The target is a DUF3081 family protein from Shewanella.

Target sequence: MNHAINMTQALRVYALVIDKGTKAQDSQQANTQQLNTESDDNSYCYEEMLAWSDYDGYTAYLKYNQVTLTLLFHGKYLLDYPSDAKLAAFIQKLNKLANEVK

Starting binder sequence: PKKLSKEEAAEVFRKLIVEKGIFFDASLEELKKALEKEGVSAETVKRGYEELLKKYPSLRMMADYILEKLDEIESQ

Computed backbone of the complex, before any changes:
């Protein structure tokens, strides 16, 4: 239930996905699939983690397997997840990707 | 100090964000050490800001954090 998000780790993963990911718009297979209404034409996908931002780049989003992490100013975040098991899997995925940045 | 093109400066800026993790919780001393390791001045890296955001608009929050710290270094 209380799964703490490491904000530094989450931001490192966000930057990794933006830097190394593939734009969802440029994928020919993604042409027929819509991202949720919160993503836009600057969304990126890396290792099944999606990343995007709002219009001005100050609210950042990470999404993996139905879990959405919203990264806000001043080190705050929001989580939207359907179950504790999926949140735990999300946190494991974050940790895995964060270790790639070394 | 080496003079970098805007594209080369943007690459250093990218490294600070992606490889070094220099954003909202990094100390000013960590940024100074990273600049020294790259052999560049704060002014040189700042010239890469716009080119970086052309390629990665979604990194604006992190880039603005680093820009603020670069301004602090220049004011010393």
């Amino acid at each position: 239930m209380n799964h703490a998000i490491n904000m530094t780790q989450a931001l490192r993963v966000y930057a990794l996905v933006i830097d190394k990911g593939t734009k969802a718009q440029d994928s020919q297979q993604a042409n027929t699939q819509q991202l949720n209404t919160e993503s836009d034409d600057n969304s990126y996908c890396y290792e099944e983690m999606l990343a995007w931002s709002d219009y001005d780049g100050y609210t950042a989003y990470l999404k993996y397997n139905q879990v959405t992490l919203t990264l806000l100013f001043h080190g705050k975040y929001l989580l939207d997840y359907p179950s504790d098991a999926k949140l735990a899997a999300f946190i494991q995925k974050l940790n895995k990707l964060a270790n790639e940045v070394k | 100090p080496k003079k970098l093109s805007k594209e080369e400066a943007a690459e250093v800026f990218r490294k600070l964000i992606v490889e070094k993790g220099i954003f909202f919780d990094a100390s000013l001393e960590e940024l100074k050490k990273a600049l020294e390791k790259e052999g560049v001045s704060a002014e040189t890296v700042k010239r890469g800001y716009e080119e970086l955001l052309k390629k990665y608009p979604s990194l604006r929050m992190m880039a603005d954090y680093i820009l603020e710290k670069l301004d602090e270094i220049e004011s010393q």

All structures and binding outcomes here are computer predictions, not measurements.

Problem: Is the binder with K6E and R14I predicted to be weaker or stronger than the starting design, our initial reference?

Solution: Much weaker. Both edits lie in binder helix 1, where Lys6 makes no steady contact but Arg14 forms a salt bridge with target Asp19. Isoleucine cannot pair with that charge, a plausible cause, although the variant has no reliable pose to inspect.

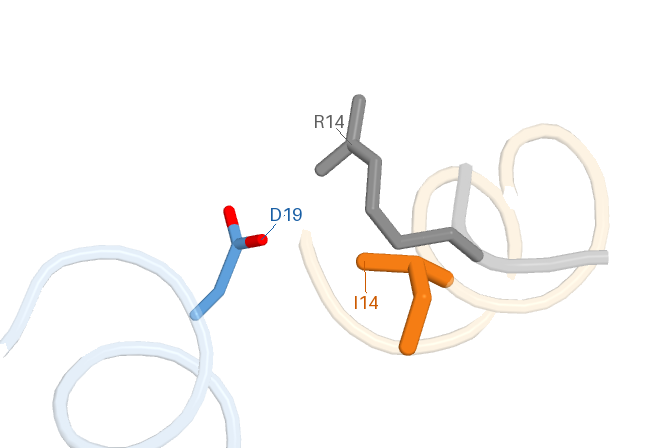
R14I near target Asp19, with the old side chain gray, the new one orange and the target blue. Here and below, any dashes link polar atoms that lie close in one sampled model; only those that persist from model to model count as bonds in the text.

Problem: Does the variant with Y56K and S58Q bind more tightly than the reference?

Solution: Yes, more tightly in the prediction. In the binder loop before helix 4, Lys56 gives up tyrosine's contacts with target Asp19, stays against Ile18, and adds a hydrogen bond to Ile18's backbone and packing on Tyr44. Binder Gln58 keeps its contacts with target Tyr14 and Ile18, packs on Ser53 instead of hydrogen bonding to it, and reaches the backbone of Asn42. Long, polar-tipped side chains seem to suit this patch by packing and bonding at once. This variant becomes the reference.

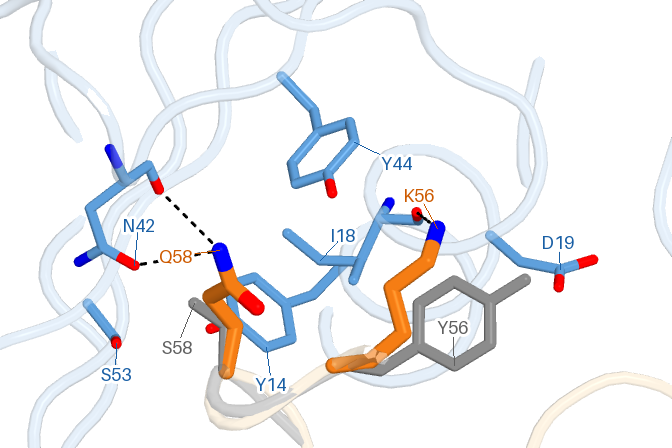
S58Q and Y56K with target Tyr14, Ile18, Asp19, Asn42, Tyr44 and Ser53.

Problem: Would K6E and R14I, made on this new reference, be preferred for engaging the target?

Solution: No, the reference is predicted to bind better. Binder Glu6 stays out of contact, while Ile14 merely rests against target Asp19, with no salt bridge. Binder Lys56 also leaves target Tyr44. The pose is now interpretable, but a greasy side chain appears to be a poor partner for the carboxylate.

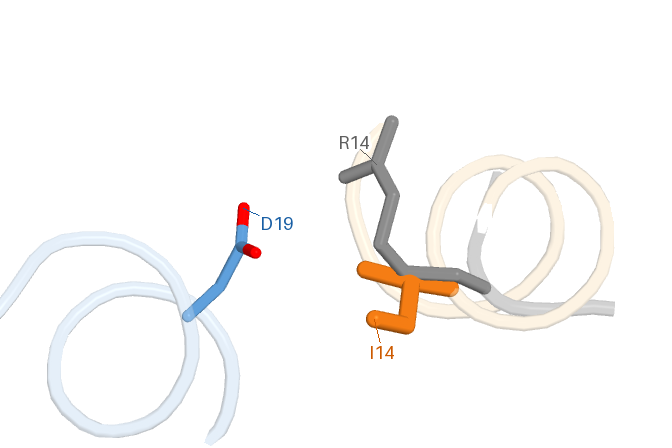
R14I beside target Asp19.

Problem: If the variant with I17E and Q58M were made, would it lose grip?

Solution: Yes, its predicted grip loosens. In binder helix 1, Glu17 loses isoleucine's faint touch on target Ala15. Binder Met58 packs on target Ile18 and Tyr44 but lacks the amide that bonds to Asn42. Elsewhere, binder Asp25 trades target Thr8 for a salt bridge with Arg12, and binder Phe23 loses its packing, so the cost may be spread around.

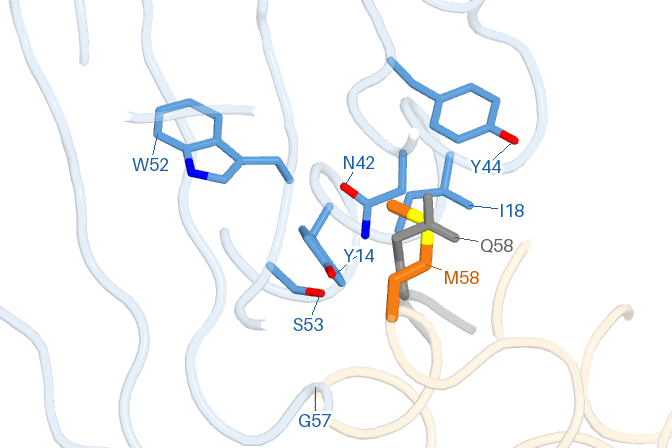
Q58M among target Tyr14, Ile18, Asn42, Tyr44 and Ser53.

Problem: Weaker or stronger: the binder with F24Y and Q58V?

Solution: Weaker, by prediction. In the binder loop after helix 1, Tyr24 extends phenylalanine's packing on target Leu11 to Met7 and Gly75. Binder Val58 adds target Tyr44 and Trp52 but loses the Asn42 hydrogen bond, and binder Lys56 comes off Tyr44. The extra packing apparently does not cover these losses.

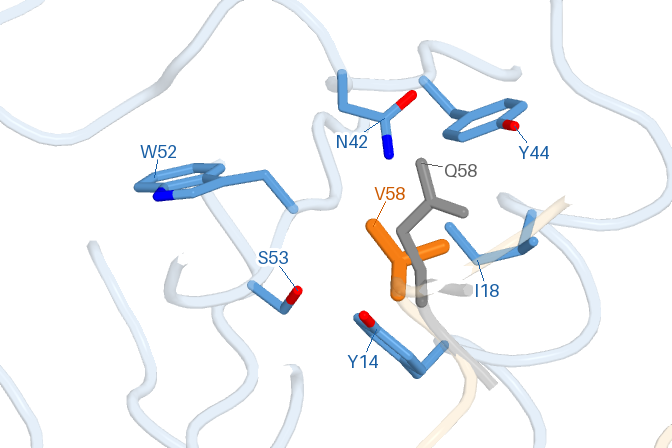
Q58V with target Tyr14, Ile18, Asn42, Tyr44, Trp52 and Ser53.

Problem: Does the variant with F24L and K56W bind more tightly than the reference?

Solution: No, it is modelled as binding far less tightly. Binder Leu24 still packs on target Leu11 and adds Met7. Binder Trp56 keeps only its packing on target Ile18, losing the backbone hydrogen bond and Tyr44, while neighboring Gln58 lets go of target Asn42 and Ser53. The bulky ring may unsettle the whole loop.

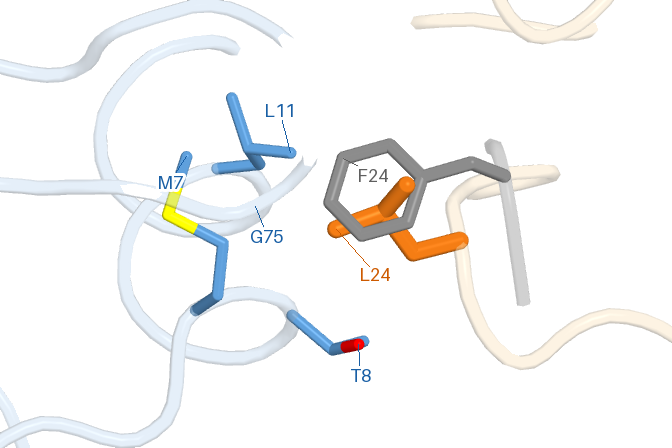
F24L near target Met7, Thr8, Leu11 and Gly75.

Problem: Would the variant with K56N and R60K be preferred over the reference?

Solution: No, the reference is expected to bind far better. The variant finds no dependable pose. Asparagine may be too short to reach target Ile18 and Tyr44 as binder Lys56 does, and lysine in helix 4 may not reproduce Arg60's packing on target Tyr58. Either edit could be responsible.

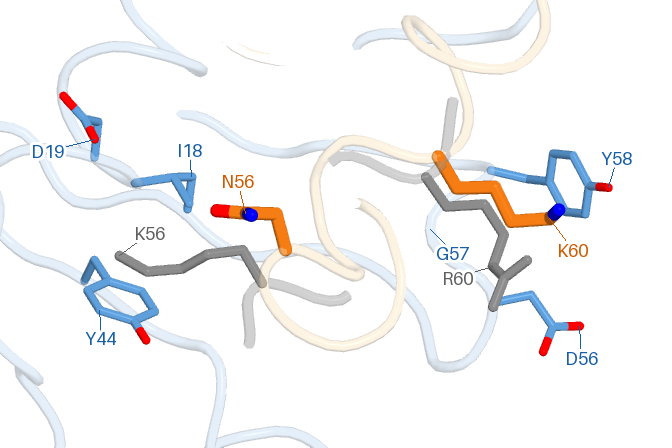
R60K and K56N with target Ile18, Asp19, Tyr44, Asp56 and Tyr58.

Problem: Would a binder carrying F24L and Q58S lose grip on the target?

Solution: Yes, its computed grip loosens. Binder Leu24 packs on target Leu11 just as phenylalanine does. Binder Ser58 recovers its original hydrogen bond to target Ser53 but falls short of Asn42, and binder Lys56 adds a bond to the backbone of target Asp19. Glutamine's reach again seems useful, though the smaller residue at 24 may also matter.

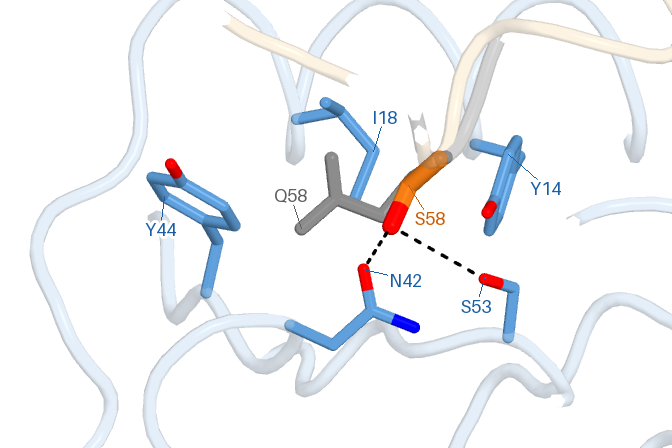
Q58S with target Tyr14, Ile18, Asn42, Tyr44 and Ser53.

Problem: Weaker or stronger: the binder with E7K and F24R?

Solution: Stronger, the model predicts. Binder position 7, in helix 1, has no steady contact before or after. Binder Arg24 still packs on target Leu11, so an aromatic ring is not required there, while binder Asp25 loses its hydrogen bond to target Thr8. These contacts do not explain the gain; the added positive charge might. This variant becomes the reference.

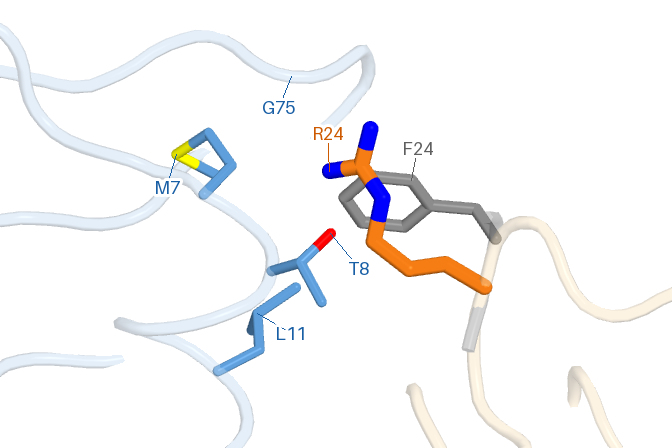
F24R near target Met7, Thr8, Leu11 and Gly75.

Problem: Does the variant with R14M and I17A bind more tightly than the reference?

Solution: No, far less tightly in the prediction, and its placement is uncertain. Methionine has much of binder Arg14's length but no charge for target Asp19. Binder Ile17 only grazes target Ala15, so the salt bridge is the likelier loss, though alanine could also weaken helix 1's packing within the binder.

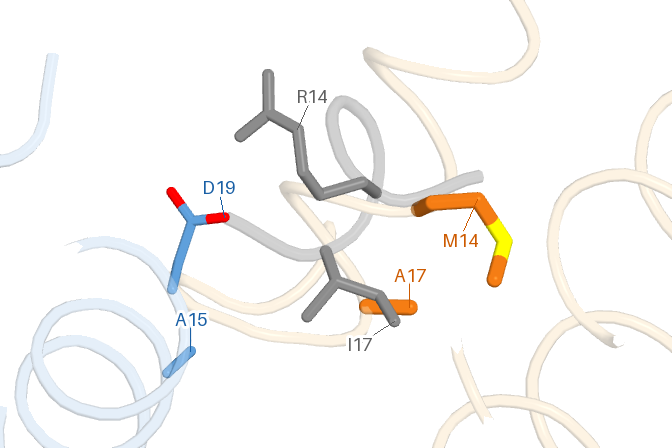
R14M and I17A laid onto the reference pose, with target Ala15 and Asp19.

Problem: Would the variant with R14N and Q58R be preferred for engaging the target?

Solution: No, the reference is predicted to bind far better, and the variant has no trustworthy pose. Binder Asn14 is polar but short and neutral, so it cannot form a salt bridge with target Asp19. Binder Arg58 may also be too large for the space where glutamine, in this reference, meets target Tyr14, Ile18, Asn42, Tyr44 and Ser53.

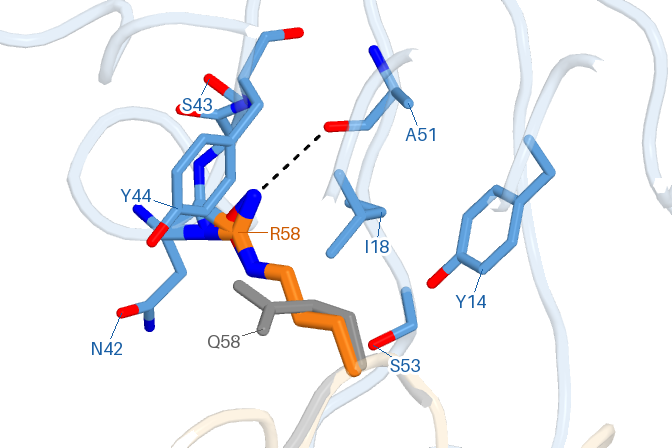
Q58R among target Tyr14, Ile18, Asn42, Tyr44 and Ser53.

Problem: If G21D and M62V were made, would the binder lose grip?

Solution: Yes, its modelled grip loosens. Binder loop position 21 only brushes target Arg12, even as aspartate. In binder helix 4, Met62 spans target Leu11, Tyr14 and Ala15, whereas the shorter valine misses Tyr14. Binder Arg24, Leu59 and Met61 also lose packing, despite new backbone hydrogen bonds elsewhere. This hydrophobic patch probably needs a longer side chain.

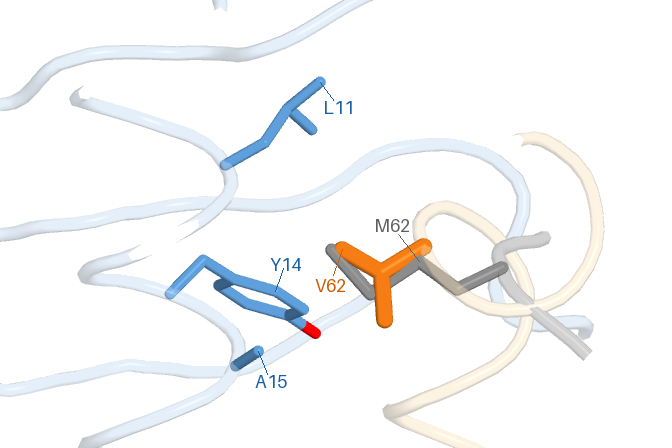
M62V against target Leu11, Tyr14 and Ala15.

Problem: Weaker or stronger: the binder with K56F and Q58L?

Solution: Much weaker, as computed, with no convincing pose. Both binder loop side chains become purely hydrophobic, so neither can hydrogen bond to the target backbone at Ile18 or Asn42. Those bonds may help fix the loop in place.

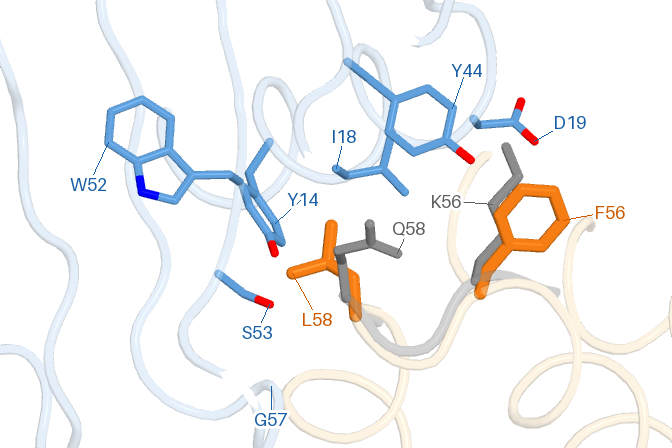
Q58L and K56F laid onto the reference pose, with target Tyr14, Ile18, Asp19, Tyr44 and Ser53.

Problem: Does the variant with M61L and D64E bind more tightly than the reference?

Solution: No, it is expected to bind far less tightly. In binder helix 4, Leu61 leaves target Tyr58, where methionine packs, for Phe73. Binder Glu64 keeps aspartate's hydrogen bond and packing with that tyrosine. The contacts point toward position 61, but the changes look modest for so large a drop, and the longer acid may contribute.

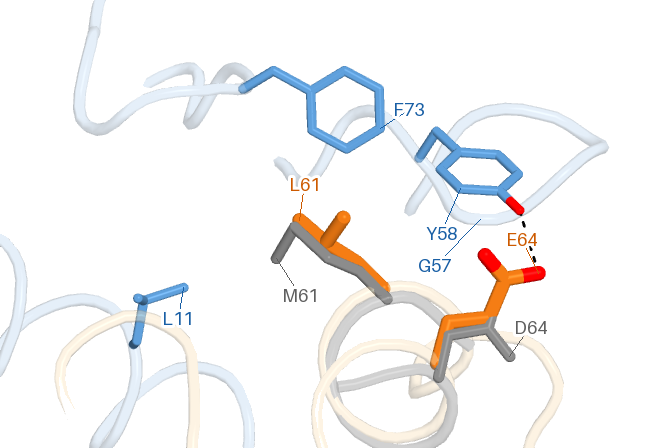
M61L and D64E with target Leu11, Gly57, Tyr58 and Phe73.

Problem: Would the variant with P57V and M62S be preferred over the reference?

Solution: No, the prediction strongly favors the reference, and the variant cannot be placed reliably. Small, polar serine is unlikely to cover target Leu11, Tyr14 and Ala15 as binder Met62 does. Binder Pro57 hardly meets target Gly57, but its rigidity may shape the loop between Lys56 and Gln58.

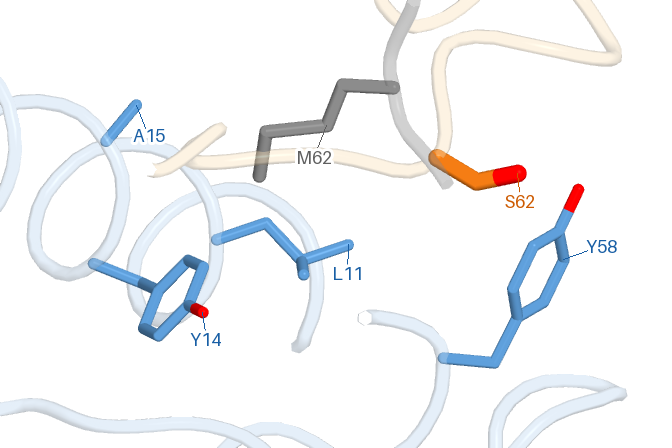
M62S laid onto the reference pose, with target Leu11, Tyr14, Ala15 and Tyr58.

Problem: Would a binder carrying L59Y and D64E lose grip on the target?

Solution: Yes, its predicted grip loosens greatly. In the binder loop, Tyr59 keeps target Ile18 and gains a hydrogen bond to Asp19, but loses leucine's packing on Ala15. Binder Lys56 parts from target Ile18 and Tyr44, suggesting that the ring crowds it. Binder Glu64 now abandons target Tyr58 for Phe73, another possible cost.

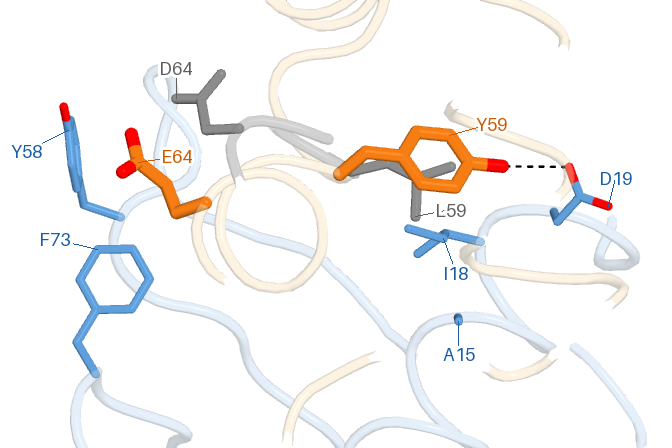
L59Y and D64E with target Ala15, Ile18, Asp19, Tyr58 and Phe73.

Problem: Weaker or stronger: the binder with F13L and L67M?

Solution: Stronger, by prediction. Neither binder position, 13 in helix 1 or 67 in helix 4, steadily contacts the target before or after. Yet binder Val18 and Glu19 gain backbone hydrogen bonds to target Arg12, and binder Arg60 bonds to the backbone of target Asp56, while binder Arg24 leaves target Leu11. Repacking within the binder may seat its helices better. This variant becomes the reference.

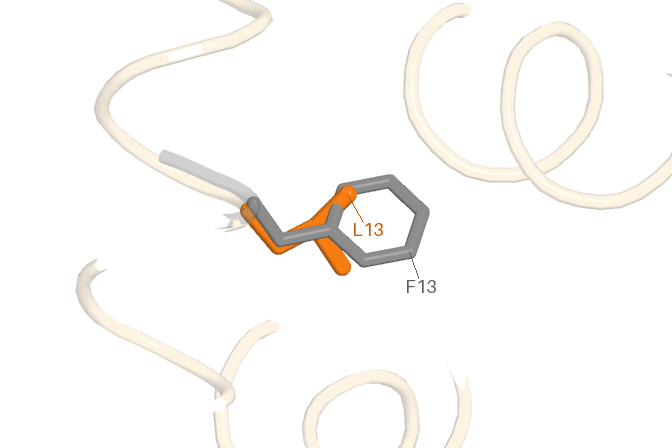
F13L in the binder, with no target residue near enough to be drawn.

Problem: Does the variant with K20R and Q58L bind more tightly than the reference?

Solution: No, far less tightly in the model. Binder position 20, in helix 1, only skims target Arg12 either way. Binder Leu58 gains target Trp52 but loses Ser53 and the Asn42 hydrogen bond. Binder Val18, Lys56 and Arg60 also give up contacts with target Arg12, Tyr44 and Tyr58, respectively. Hydrophobic packing again appears a poor exchange for glutamine's amide.

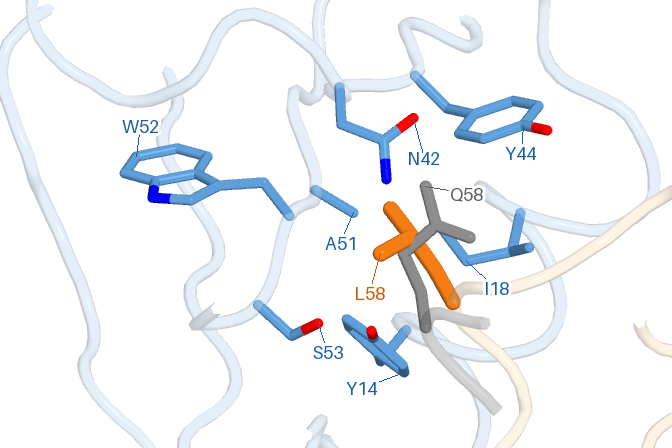
Q58L among target Tyr14, Ile18, Asn42, Tyr44, Trp52 and Ser53.

The best design carries E7K, F13L, F24R, Y56K, S58Q and L67M. It has a confidently modelled interface and is predicted to bind far better than the starting design.

Final binder sequence: PKKLSKKEAAEVLRKLIVEKGIFRDASLEELKKALEKEGVSAETVKRGYEELLKKKPQLRMMADYIMEKLDEIESQ

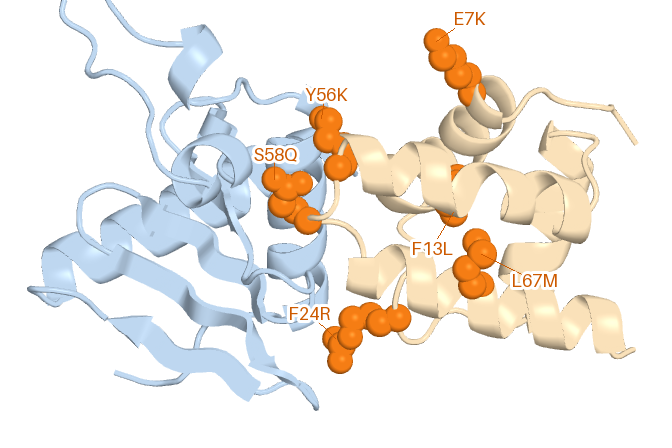
The final complex, with the target pale blue, the binder pale orange and side chains that differ from the start as orange spheres.

Because the edits come in pairs, preferences at single positions are inferences. The predictions favor a positive charge at binder position 14, arginine here, facing target Asp19. They favor long, polar-tipped Lys56 and Gln58 in the binder loop, packing around target Ile18 and Tyr44 while hydrogen bonding to the target backbone. Binder Leu59 and Met62 supply hydrophobic cover for target Leu11, Tyr14, Ala15 and Ile18, and binder Arg60, Met61 and Asp64 gather around target Tyr58. Away from these anchors, the pairs Lys7 with Arg24 and Leu13 with Met67 are favored, probably for indirect reasons.

The predictions argue against neutral residues at binder position 14, aromatic or short side chains at 56, and hydrophobic, small or oversized replacements for Gln58. They also discourage a bulky ring at 59, a shorter side chain at 62, and glutamate at 64 alongside either neighboring edit tried. Added hydrophobic contact does not appear to repay the loss of a well-placed polar bond.